# Shaping a minibinder against an HTH-type transcriptional regulator

Let's begin with a tryptophan. It sits on a helix of our target, an HTH-type transcriptional regulator from the Terrabacteria group, amid phenylalanines and methionines, with charged residues nearby. Facing it is an 80-residue, three-helix minibinder.

Here is the target: MLKIENRRAKAEEDVRLVVADDIGRLYARYGLALSVGRVFGLLLASNQALSLDEIAETLGISKSGASVAARDLERIGIVNRLGTPGSKRVLYEATDQMESTFTGTFARVNDALQAMHRAESRLGGGKAKKRMRQMVEVHEFWLRESNDMMERWRRRRQNK

And here is the starting binder: MEFFFLQAYELLYFVLFGGPNFSFEQKIQIIENFRQLVEDRFDNIDDDDLSDDEIEDLRRRARYFFEVFKDYFRELHRNS

The two are predicted to dock like this:
């Protein structure tokens, strides 16, 4: 029992760091700071809110760097800053209030899908047409699953 | 919880299609990392609005989602 729990805890830490690195590189590609993406990825992968000290220690960055990144994420609206009663300690967690941000992404993916449909229809056949069809199918799948999850979330939110 | 899935799905899409030119093996590992992230969230979820059956349904759907993306890149790699 304890060995299994230790393996799960270790696996969670490994996944958190890898996700942080992946999201960090994505943010850097789009002109955002690497540290901002790494902090967001860590918080998204974490099961509980983290202090600046925990963020800095886990990512191997300075506390001031963690603070700047966390505040940028809070300003964007994708991280929540939490106070602790009776303590100066501030915690940060990934927010679940990103509906408007996701709506924009949904529209962008849908635009990409429509462009891919047009390209597929212009290809006469062969490998290029087959690859485009596969890309169309995976984008259609992503949109259906994402829309279904959004609708499930909206229904639960309205019922409570 | 559904919103956590949406966040993960959104980031996975941008990493795989808008991110650096990852190798096939890297893309498979990235998808697996996101699958593990989602699995770990299910193990630690306390959501009074969802029954155990509903949670298992969402877990199965998420597993299928990640398998579809792995299969897409496997097929793309096979045909390259």
């Amino acid at each position: 029992m304890l060995k299994i729990e230790n393996r799960r805890a270790k696996a969670e830490e490994d996944v958190r760091l890898v996700v942080a690195d992946d999201i960090g590189r994505l943010y850097a590609r789009y002109g955002l700071a690497l540290s901002v993406g790494r902090v967001f990825g860590l918080l998204l992968a974490s099961n509980q809110a983290l202090s600046l000290d925990e963020i800095a220690e886990t990512l191997g960055i300075s506390k001031s760097g963690a603070s700047v990144a966390a505040r940028d994420l809070e300003r964007i609206g994708i991280v929540n800053r939490l106070g602790t009663p009776g303590s100066k300690r501030v915690l940060y967690e990934a927010t679940d209030q990103m509906e408007s941000t996701f709506t924009g992404t949904f529209a962008r993916v849908n635009d990409a899908l429509q462009a891919m449909h047009r390209a597929e229809s212009r290809l006469g056949g062969g490998k290029a047409k087959k690859r485009m069809r596969q890309m169309v199918e995976v984008h259609e799948f992503w949109l259906r699953e994402s829309n279904d999850m959004m609708e499930r979330w909206r229904r639960r939110r309205q019922n409570k | 919880m559904e919103f956590f899935f949406l966040q993960a799905y959104e980031l996975l899409y941008f990493v795989l299609f808008g991110g650096p030119n990852f190798s096939f093996e890297q893309k498979i590992q990235i998808i697996e990392n996101f699958r593990q992230l989602v699995e770990d969230r299910f193990d630690n979820i306390d959501d009074d609005d969802l029954s155990d059956d509903e949670i298992e349904d969402l877990r199965r759907r998420a597993r299928y989602f990640f398998e579809v993306f792995k299969d897409y890149f496997r097929e793309l790699h096979r045909n390259s």

That tryptophan is the target's W142. Every structure and binding effect here is computed, and none is an experimental finding. Each step makes one or two swaps in the reference, our best design so far, and only a predicted improvement is carried forward.

## 1. F3K and Y9F

Following F3K and Y9F, predicted binding is reduced. Both sit on helix 1. The binder's F3 lies against target residues D96 through E99 and W153, whereas lysine reaches only D96 and M98. The new F9 keeps a backbone hydrogen bond to target W142 and adds packing there. Lost aromatic contact at position 3 is a plausible cost, but we cannot separate the swaps.

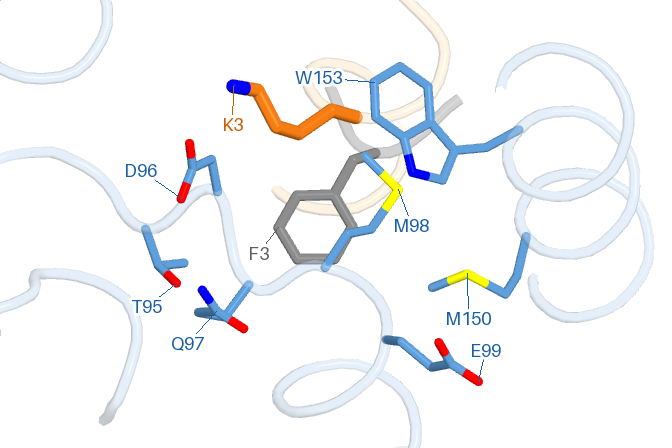
F3K near target M98 and W153, with the old side chain gray, the new one orange and target residues blue. Only one of the repeated predictions is pictured each time, with dashes for its possible hydrogen bonds; only those that persist from model to model count as bonds in the text.

## 2. E10A and D43Q

So here's the deal with E10A and D43Q: predicted binding is about the same. On helix 1, alanine still touches target F102 but gives up glutamate's hydrogen bond to T105. Position 43, on helix 2, has no lasting contact either way. The binder's F3 and Q7 now meet target F102, perhaps compensating.

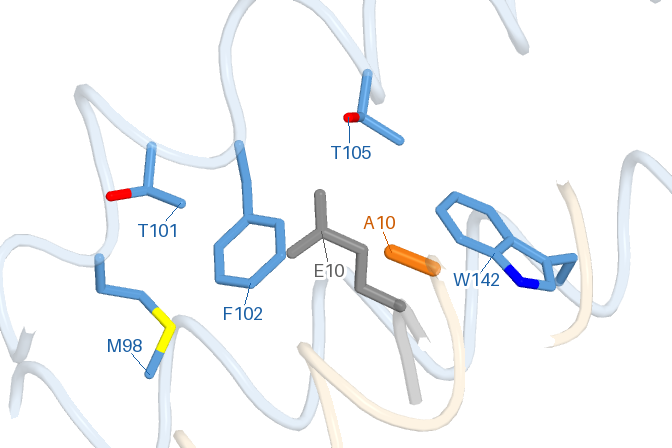
E10A beside target F102 and T105.

## 3. E2F and N44Y

Grafting E2F and N44Y onto the reference loosens its modelled grip. On helix 1, phenylalanine keeps glutamate's neighbours but cannot form its salt bridge to target R156. On helix 2, tyrosine loses asparagine's contact with target N47. The binder also shifts, so the missing bridge is only one possible cause.

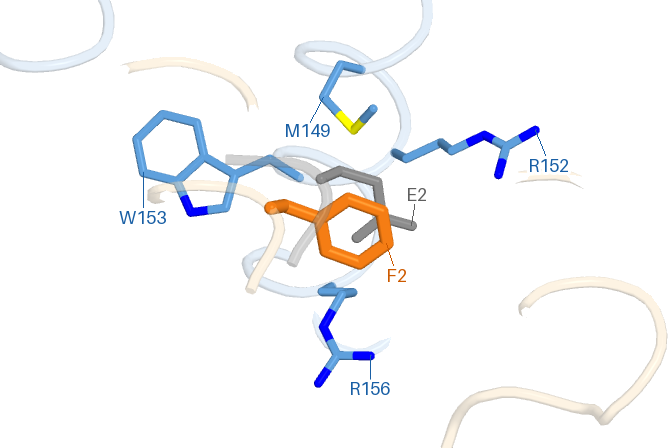
E2F among target M149, R152, W153 and R156, with the old binder laid onto the new pose.

## 4. E10H

The E10H variant gains predicted affinity. Like glutamate, histidine touches target F102 and hydrogen-bonds to T105, and it adds a hydrogen bond to the backbone of I76. A ring that can both pack and donate a hydrogen bond probably suits this partly oily spot better than a carboxylate does. This becomes our reference.

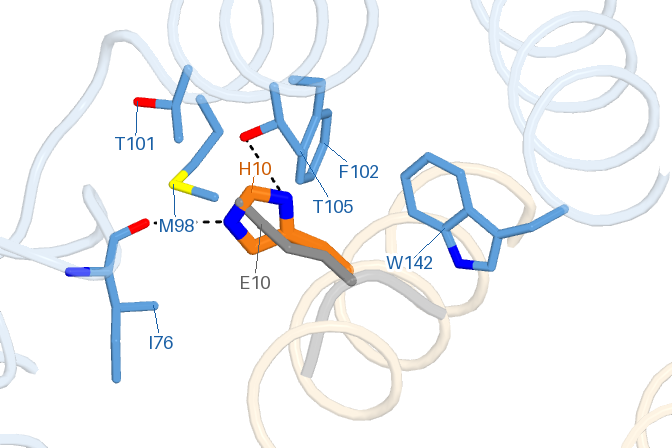
E10H with target I76, F102 and T105.

## 5. E75I

Looking at E75I, the computed verdict is unfavorable. This helix 3 position only grazes target Q134, whether it holds charged glutamate or greasy isoleucine. The contacts don't explain the loss.

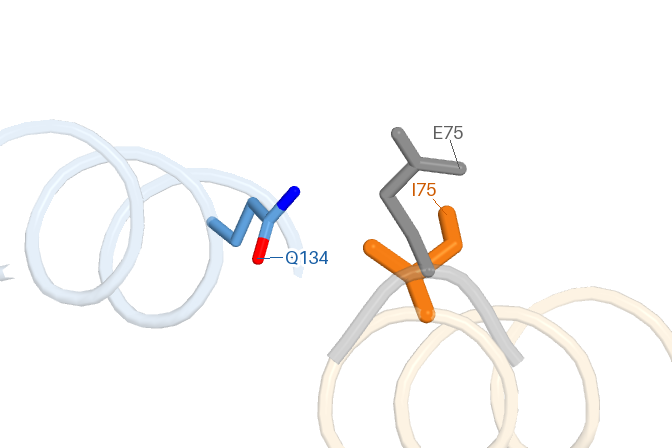
E75I next to target Q134.

## 6. F69W

If the binder is given F69W, it is expected to bind far worse. From helix 3, phenylalanine nestles against target V138, F141 and W142. Tryptophan keeps V138 and W142 but loses F141. Presumably the larger ring is a poor match for this patch.

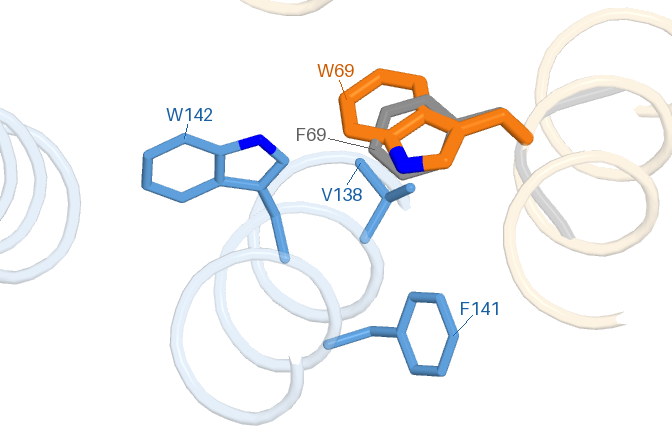
F69W against target V138, F141 and W142, with the old binder laid onto the new pose.

## 7. Y64R and N79D

Following Y64R and N79D, both on helix 3, predicted binding is essentially unaltered. Tyrosine rests on target F141, while arginine merely brushes F141 and E145. At position 79, asparagine's glancing contacts give way to aspartate's salt bridge with target K130 and a backbone hydrogen bond to K127. A loss and a gain may be cancelling.

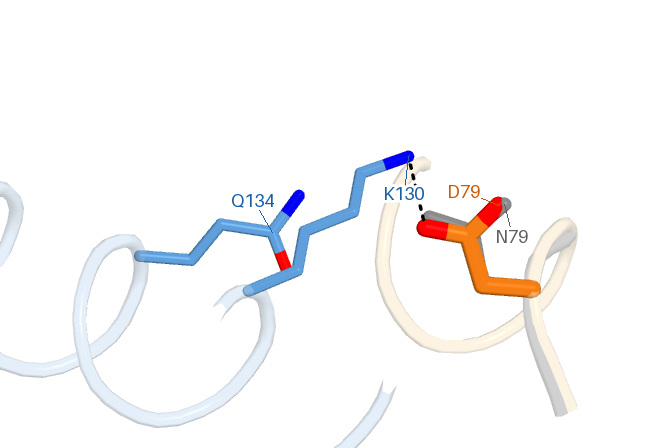
N79D near target K130 and Q134.

## 8. F14H and Q36E

Here's the deal with F14H and Q36E: the pair is predicted to bind better. On helix 1, histidine keeps phenylalanine's contact with target I76 but not its packing against T105. On helix 2, glutamine has no steady partner, while glutamate forms a salt bridge with target R29. That charge pair is an attractive explanation, though neither swap is tested alone. Both enter the reference.

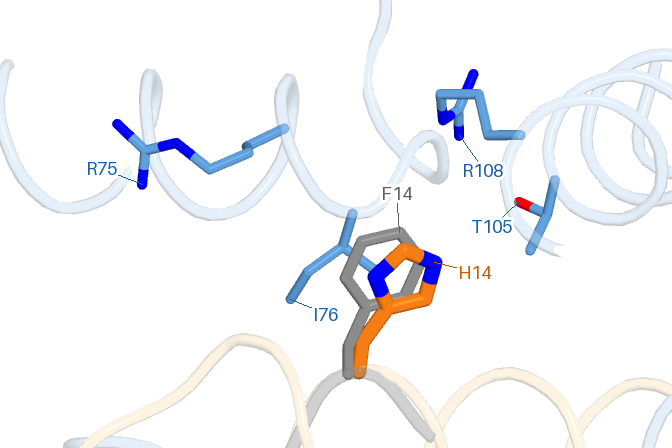
F14H among target R75, I76, T105 and R108.

## 9. K27I and N79D

Grafting K27I and N79D onto the reference weakens its predicted hold. Position 27, on helix 2, makes no steady contact before or after. Aspartate at 79 trades a backbone hydrogen bond to target K127 for a salt bridge to K130. Meanwhile, helix 1 loses packing against target I76 and L32, which may outweigh the new bridge.

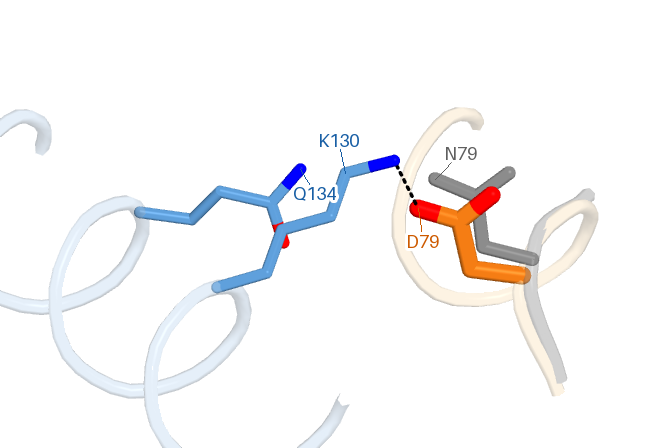
N79D beside target K130 and Q134, with the old binder laid onto the new pose.

## 10. F22T

The F22T variant loses predicted affinity. From a binder loop, phenylalanine reaches target G31, while the smaller threonine finds no lasting partner. The pose shifts, and helix 1 loses packing against target I76 and L32 while gaining contacts elsewhere. The ring may help seat the binder.

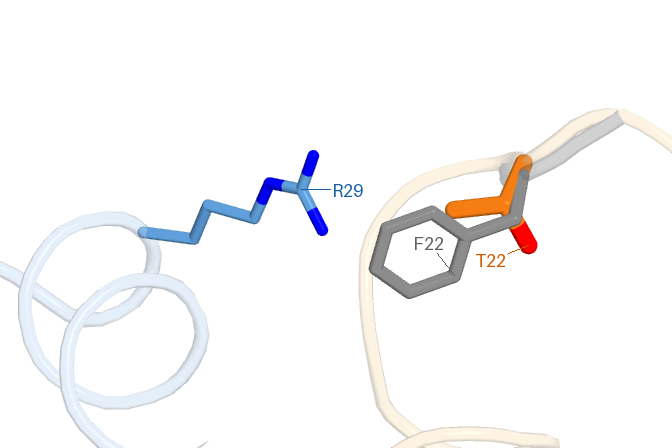
F22T near target R29, with the old binder laid onto the new pose.

## 11. Y64M and N79Y

For Y64M with N79Y, the predicted verdict is strongly unfavorable. Methionine still touches target F141, as tyrosine does. At position 79, tyrosine gives up the backbone hydrogen bond to target K127 but leans on K130 and hydrogen-bonds to it. The binder's L11 also loses target L32. These modest changes don't account for so large a drop.

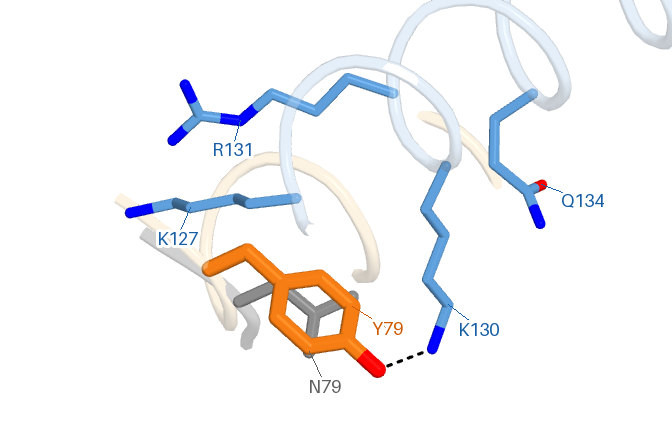
N79Y among target K127, K130, R131 and Q134.

## 12. F34H and E75K

Give the binder F34H and E75K, and it is expected to bind better. On helix 2, histidine preserves phenylalanine's packing against target Y30 and adds a hydrogen bond to that residue's backbone. The binder's E75, which in this reference pairs with target K130, becomes a lysine lying against target Q134. Extra hydrogen bonding may help, but the credit belongs to the pair, and we carry both forward.

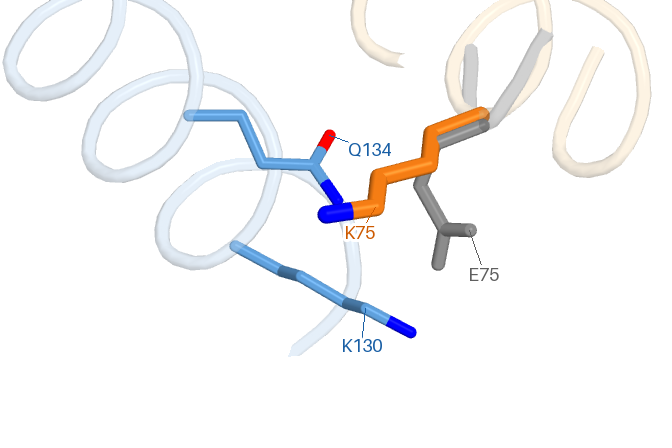
E75K with target K130 and Q134.

## 13. H10E

Following H10E, predicted binding is sharply reduced. Restoring glutamate keeps target F102 and the hydrogen bond to T105, but sheds histidine's contacts with I76 and T101. The binder's H14 also lets go of target T105. As in step 4, the ring appears to fit better, and it may support its neighbours too.

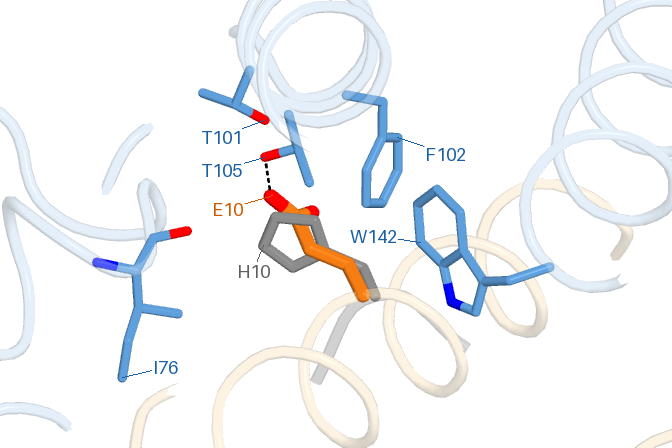
H10E among target I76, T101, F102 and T105.

## 14. L50K

So here's the story with L50K: modelled binding stays about the same. This loop leucine lies along target R156, and lysine puts a like charge beside it. The binder's D47 picks up a salt bridge to that arginine as its D49 and E54 lose their links to it. The loop seems able to absorb the change.

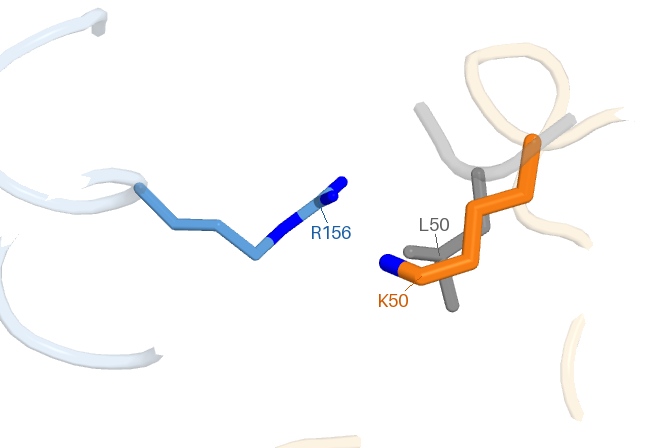
L50K beside target R156.

## 15. D57N

Grafting D57N onto the reference leaves its predicted grip much as it is. On helix 3, aspartate forms a salt bridge with target R152, while neutral asparagine has no steady contact. Apparently this bridge adds little, perhaps because water competes for both charges.

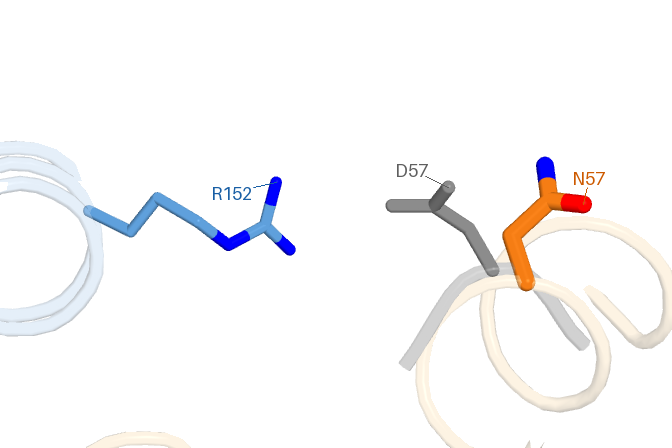
D57N near target R152.

## 16. F5L

The F5L variant gains computed affinity and becomes the reference. Both side chains touch target M149 from helix 1, but with leucine, the binder's Y9 and R61 reach that methionine too. The smaller residue may let its neighbours close in. The binder's H10 loses its hydrogen bond to target I76, suggesting that this bond is dispensable.

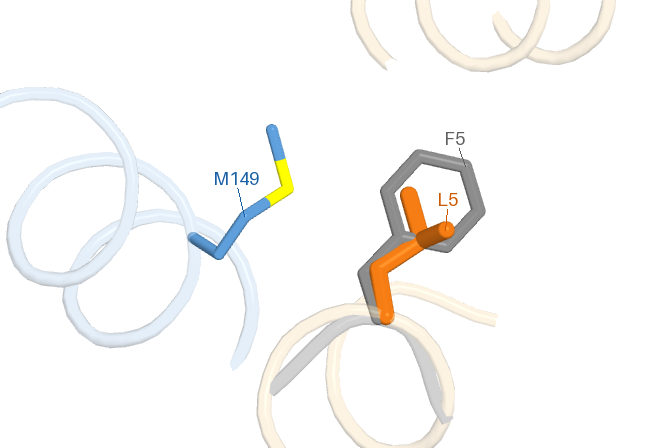
F5L against target M149.

## 17. L6I

Looking at L6I, the predicted verdict is neutral. On helix 1, isoleucine keeps leucine's contacts with target F102 and M150, and exchanges F106 and S146 for M149. This hydrophobic patch seems to accept either branching pattern, and the reference keeps leucine.

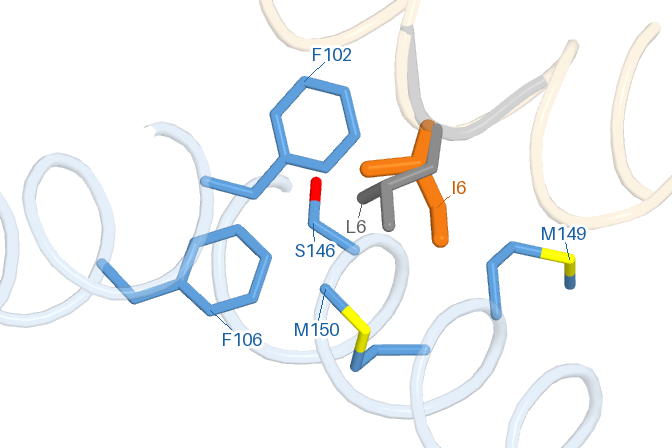
L6I among target F102, F106, S146, M149 and M150.

## What this target wants

The best design is the one from step 16, carrying F5L, E10H, F14H, F34H, Q36E and E75K. It is predicted to bind far better than the start, with a confidently modelled interface.

Here is its sequence: MEFFLLQAYHLLYHVLFGGPNFSFEQKIQIIENHRELVEDRFDNIDDDDLSDDEIEDLRRRARYFFEVFKDYFRKLHRNS

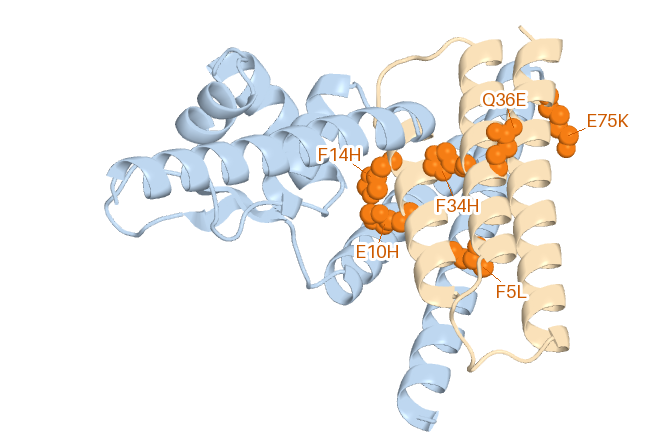
The final complex, with the target pale blue, the binder pale orange and side chains that differ from the start as orange spheres.

On helix 1, the predictions favor leucine at position 5 against target M149, leucine or isoleucine at 6 against target F102 and M150, and histidine at 10 between target I76, F102 and T105. On helix 3, they favor phenylalanine at 69, which joins the binder's F65 against target F141 and W142. They also favor keeping the loop phenylalanine at 22.

Paired swaps give softer support to histidines at 14 and 34, glutamate at 36 facing target R29, lysine at 75, and retaining the binder's E2 and F3.

The predictions argue most strongly against tryptophan at 69, a return to glutamate at 10, and Y64M combined with N79Y. They also disfavor threonine at 22 and isoleucine at 75. Salt bridges are an uneven guide, since one can come or go with little predicted effect. What the models most clearly reward is a well-sized hydrophobic side chain, or a polar ring where oily surface meets a hydrogen-bonding partner.